The starting design is a nanobody modelled against small ribosomal subunit protein bS6, with all three CDRs lying across the target's β-strands and reaching an adjoining loop. Every structure described here, and every gain, loss or lack of change, is computed rather than measured.

Target sequence: MRKYEMMVIIDPELKEEEIKNNIEKLKGIINKNEKGKIESIDEWGKRELAYEIKRKREGYYVIYYFESEPEILEDLKKELRLNKSFLRGLIVRR

Starting nanobody: EVQLVESGGGVVQPGGSLRLSCAASGFTLIIITMYWYRQAAGIERELIASIGYRGNTTYVDSVKGRFTISRDNSENTMYLQMNSLRAEDTGLYYCAAFFLSADDSDGQYWGQGTLVTVSS

Residues are numbered sequentially along each chain, without an antibody scheme. The binder's I32, F98 and L100 gather around target M7, while its I30, I32, Y53 and R54 surround target W44, and its L29 touches the target loop at A50. Polar contacts border this core: binder T33 and Y35 hydrogen-bond to target E5, binder R54 pairs with target D42, and binder D104 and D106 pair with target R88. All substitutions are in the binder, and each is compared with the best design so far.

The first trial, L29R in CDR1, lowers predicted affinity. Leucine rests against target A50, whereas the arginine variant cannot be placed reliably. A charged group may be a poor partner for that small nonpolar side chain.

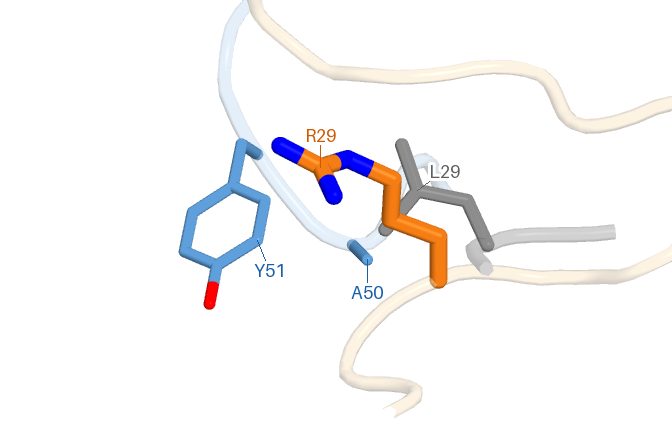
L29R beside target A50 and Y51, with the old side chain gray, the new one orange and target residues blue, as in all close-ups. Only one of the repeated predictions is pictured each time, with dashes for its possible hydrogen bonds; the discussion ignores those that don't recur across predictions.

D104S in CDR3 leaves predicted binding essentially unchanged and is not kept. Serine gives up the salt bridge to target R88, and binder I30 and R54 stop packing against target Y61 and D42, respectively. The bridge appears dispensable, perhaps because binder D106 also pairs with that arginine.

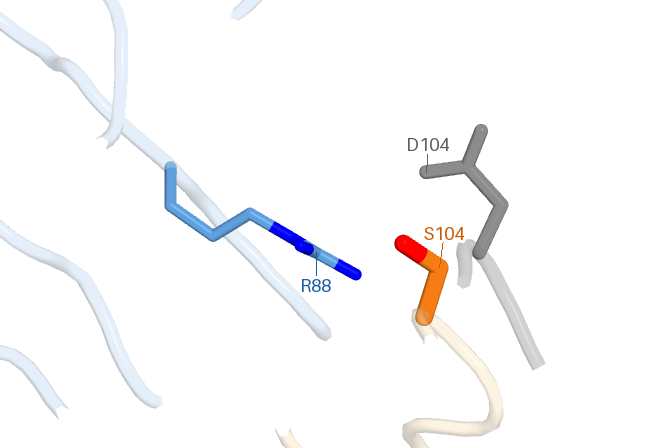
D104S and target R88.

With L29I, the design ranks far worse. The leucine contact with target A50 gives way to an uncertain binding arrangement. As the two residues are isomers, shape is a likelier cause than hydrophobicity: isoleucine branches closer to the backbone.

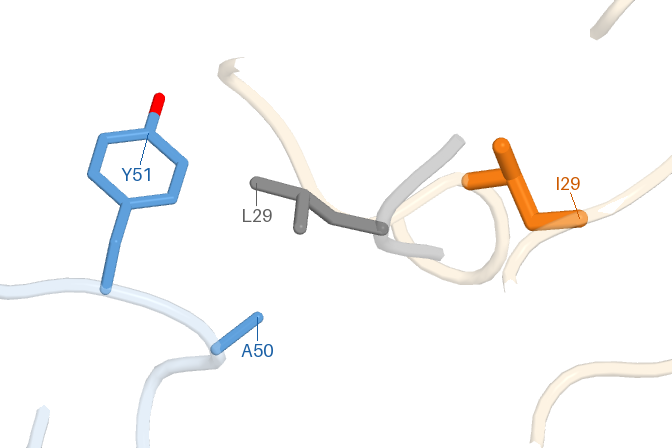
L29I near target A50 and Y51.

I30Y is predicted to be strongly deleterious. This CDR1 isoleucine fits against target W44 and Y61, where a longer, rigid ring may lack room, although no dependable model of the variant is available to confirm crowding.

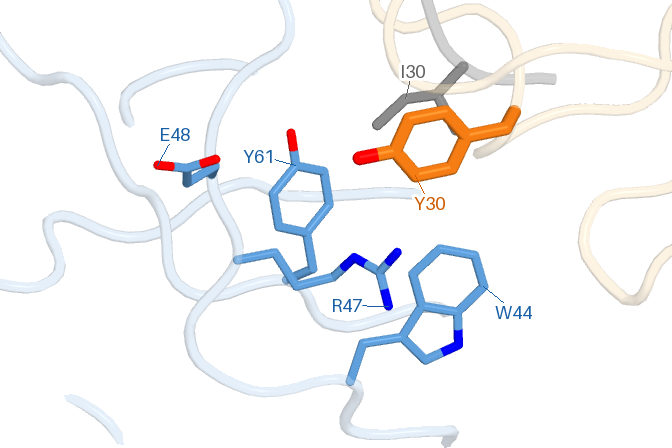
I30Y among target W44, R47, E48 and Y61.

L29W makes the modelled interaction stronger and becomes the best design so far. Where leucine reached only target A50, tryptophan covers I9, L49, A50 and Y51 and hydrogen-bonds to Y61. The broad indole, with its NH donor, apparently outweighs losses elsewhere: the packing of binder I30 and R54 against target Y61 and D42, and the salt bridge from binder D104 to target R88.

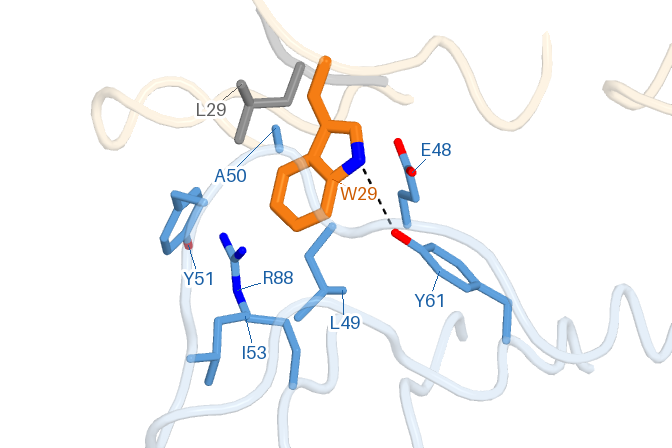
L29W with target L49, A50, Y51, Y61 and their neighbours.

N56Q in CDR2 reduces predicted binding. Glutamine keeps the hydrogen bond to target Y65 and adds one to D42, while binder D104 regains its salt bridge. The contacts do not explain the decline, a reminder that extra polar bonds need not bring a net gain.

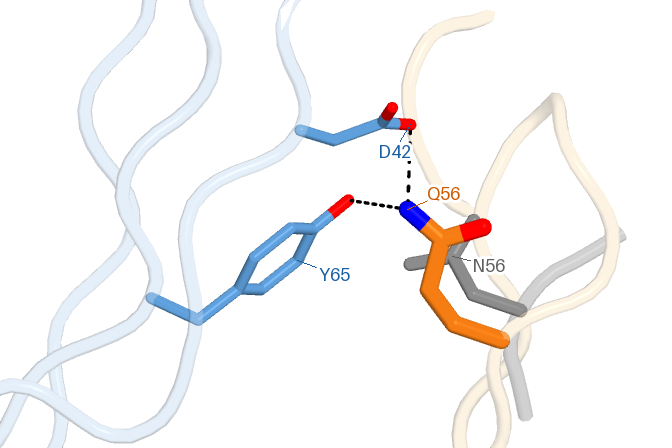
N56Q beside target D42 and Y65.

After A102W in CDR3, predicted affinity is much lower. Alanine lies against target Y51, and the tryptophan variant has no trustworthy placement. A site that accommodates a methyl group may simply be too tight for an indole.

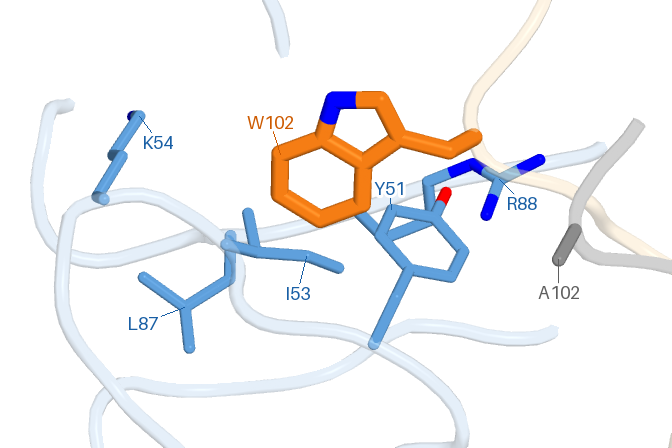
A102W laid onto the earlier design's pose, near target Y51, I53, K54, L87 and R88.

W29F ranks far worse than the best design so far. Phenylalanine still meets target A50 and Y51 but loses I9, L49 and the hydrogen bond to Y61, for which it has no donor. An aromatic ring alone therefore seems insufficient here.

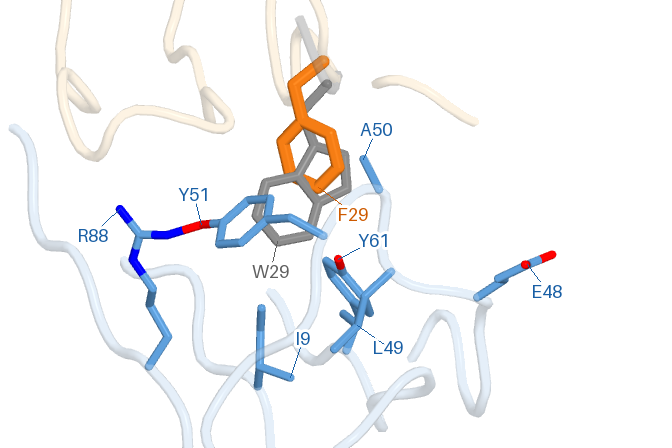
W29F with target residues including I9, L49, A50, Y51 and Y61.

Y35R in CDR1 and L100V in CDR3, made together, weaken the modelled interaction. Arginine turns the hydrogen bond with target E5 into a salt bridge, but in keeping tyrosine's contact with target R94 it brings two positive charges together. Valine touches target M7 and L90, as leucine does in the best design so far. Repulsion is a plausible cost, though the effects of the two substitutions cannot be separated.

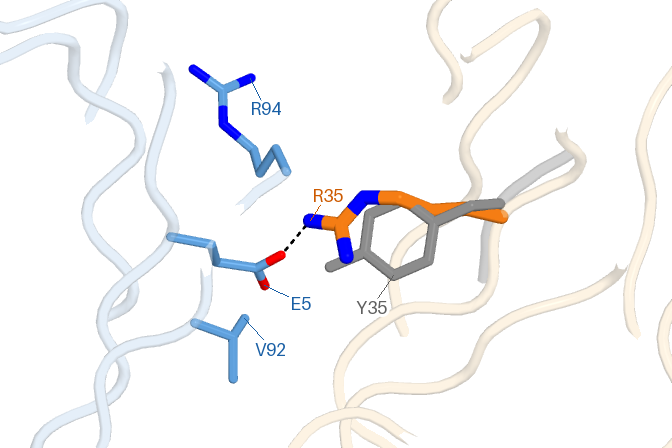
Y35R among target E5, V92 and R94.

Y53D in CDR2 is predicted to be deleterious. The tyrosine lies against target W44 and R47 and hydrogen-bonds to the latter; aspartate still touches W44 and forms a salt bridge with R47. The charge pair probably fails to repay the lost ring surface and the cost of stripping water from a carboxylate.

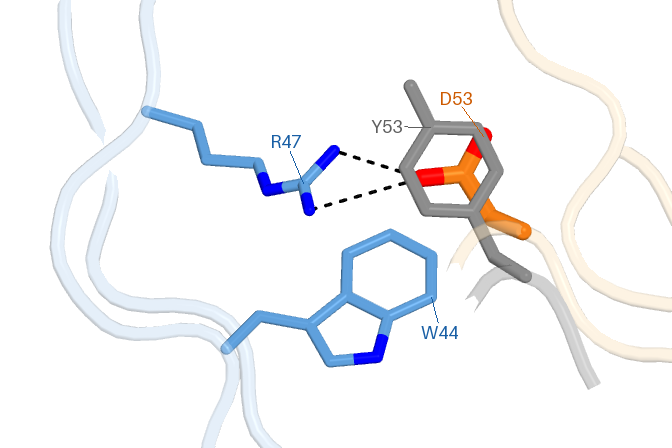
Y53D beside target W44 and R47.

Y35Q sharply reduces predicted binding. Tyrosine both bonds to target E5 and leans on R94, while the glutamine variant yields no reliable arrangement. A flexible amide can donate a hydrogen bond but may lack the reach and flat surface to do both jobs.

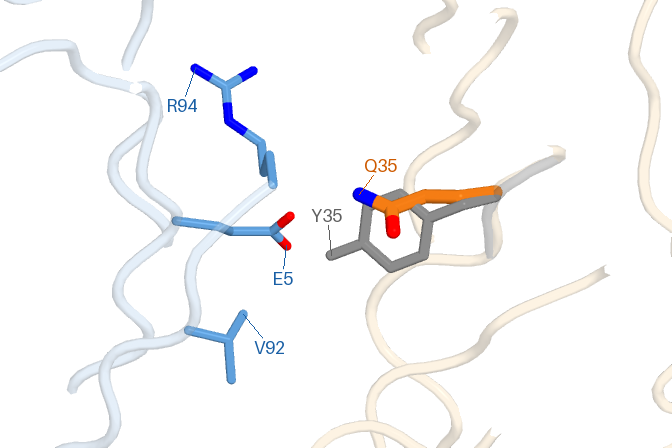
Y35Q superimposed on the earlier design's pose, with target E5, V92 and R94.

With W29T, predicted affinity is lower. Of tryptophan's target partners, threonine retains only A50. Binder L100 gains contacts with target Y61 and R88, and the backbone of binder S101 bonds to target Y51, but these adjustments seem unable to replace the indole.

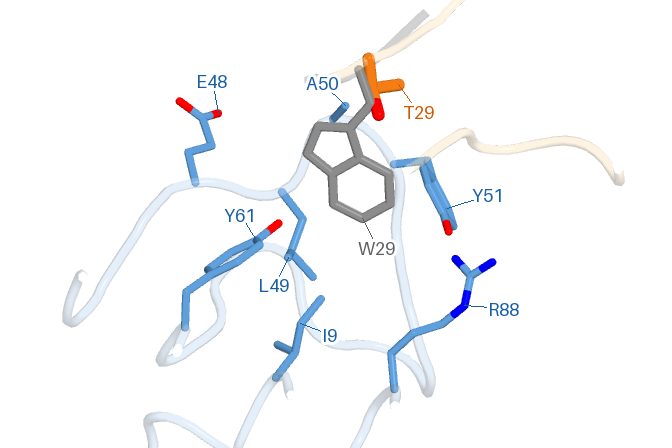
W29T near target I9, L49, A50, Y51 and Y61.

Under Y35I, the modelled interaction gets weaker. Isoleucine makes no lasting contact with the target, forfeiting both the bond to E5 and the packing against R94. This suggests that a shorter, purely nonpolar side chain is poorly matched to this charged patch.

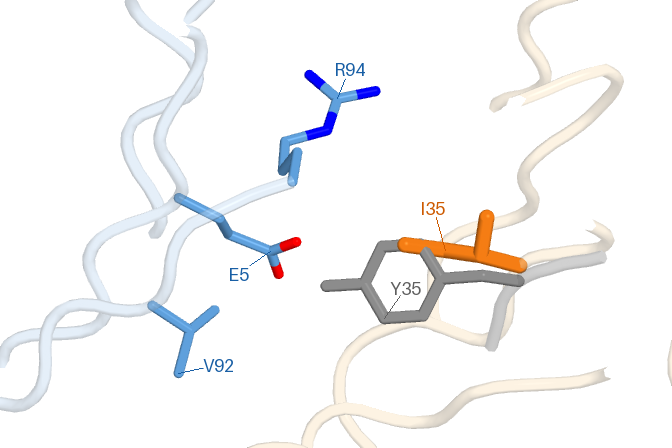
Y35I with target E5, V92 and R94.

S101G and Q108L, paired in CDR3, improve predicted binding, and both are carried forward. Serine only grazes target Y51 and R88 at this stage, whereas glycine makes a backbone hydrogen bond to R88, which binder L100 now also contacts. Leucine, like the glutamine it replaces, rests on target V92. Greater backbone freedom or a better nonpolar match to valine could be responsible, but neither substitution is tested alone.

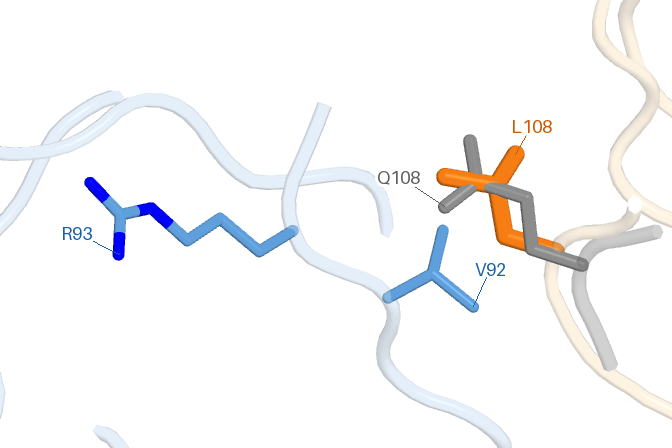
Q108L beside target V92 and R93.

W29S ranks worse on this new background. Tryptophan here lies against target L49, A50, Y51 and Y61, and serine holds none of them, presumably because it is too short. A new backbone hydrogen bond from binder G101 to target Y51 does not make up the difference.

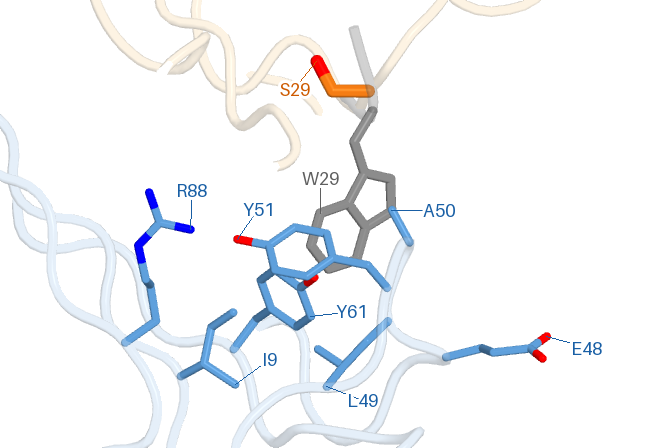
W29S with target L49, A50, Y51, Y61 and nearby residues.

L100Y gives higher predicted affinity and is retained. Leucine contacts target M7 and R88; tyrosine keeps M7 and exchanges R88 for I9, A50, Y61 and L90. Its ring plausibly fills more of the nonpolar surface between the strands and the loop. The gain comes even though binder W29 and A102 lose contact with target Y51 and binder G101 loses its bond to target R88.

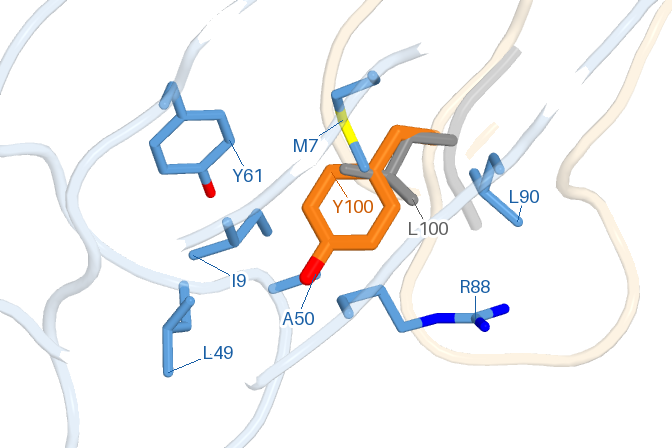
L100Y among target M7, I9, A50, Y61, R88 and L90.

The best design overall thus carries L29W, L100Y, S101G and Q108L. It ranks far better than the starting nanobody, and its interface is predicted with confidence.

Final nanobody: EVQLVESGGGVVQPGGSLRLSCAASGFTWIIITMYWYRQAAGIERELIASIGYRGNTTYVDSVKGRFTISRDNSENTMYLQMNSLRAEDTGLYYCAAFFYGADDSDGLYWGQGTLVTVSS

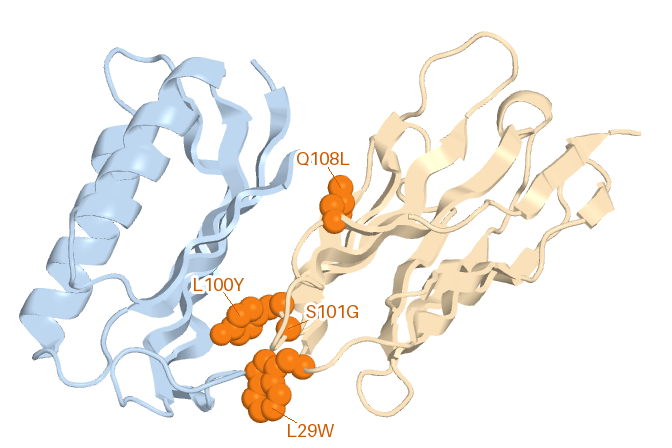
The whole final complex, with the target pale blue, the binder pale orange and the side chains that differ from the start as orange spheres.

The predictions favor a binder that covers the target's nonpolar strand surface and adjoining loop with large, well-fitted rings. Tryptophan is the best residue tried at binder position 29, finally lying along target E48, L49 and A50. The preference appears specific to the indole and is no simple trend with size, since phenylalanine fares worse than threonine. Tyrosine at binder position 100 joins F98 over target M7 and L90, while binder I30, I32 and Y53 enclose target W44. Glycine at 101 and leucine at 108 are supported only as a pair.

Around this core, the models prefer tyrosine at binder position 35, where it serves both target E5 and R94, and asparagine at 56, facing target Y65. Salt bridges from binder R54 and D106 to target D42 and R88 are present in the final design, though neither binder residue is varied. The predictions argue against adding bulky rings at binder positions 30 and 102, where isoleucine and alanine do better, and against trading a well-packed tyrosine for a charged residue merely to gain a salt bridge.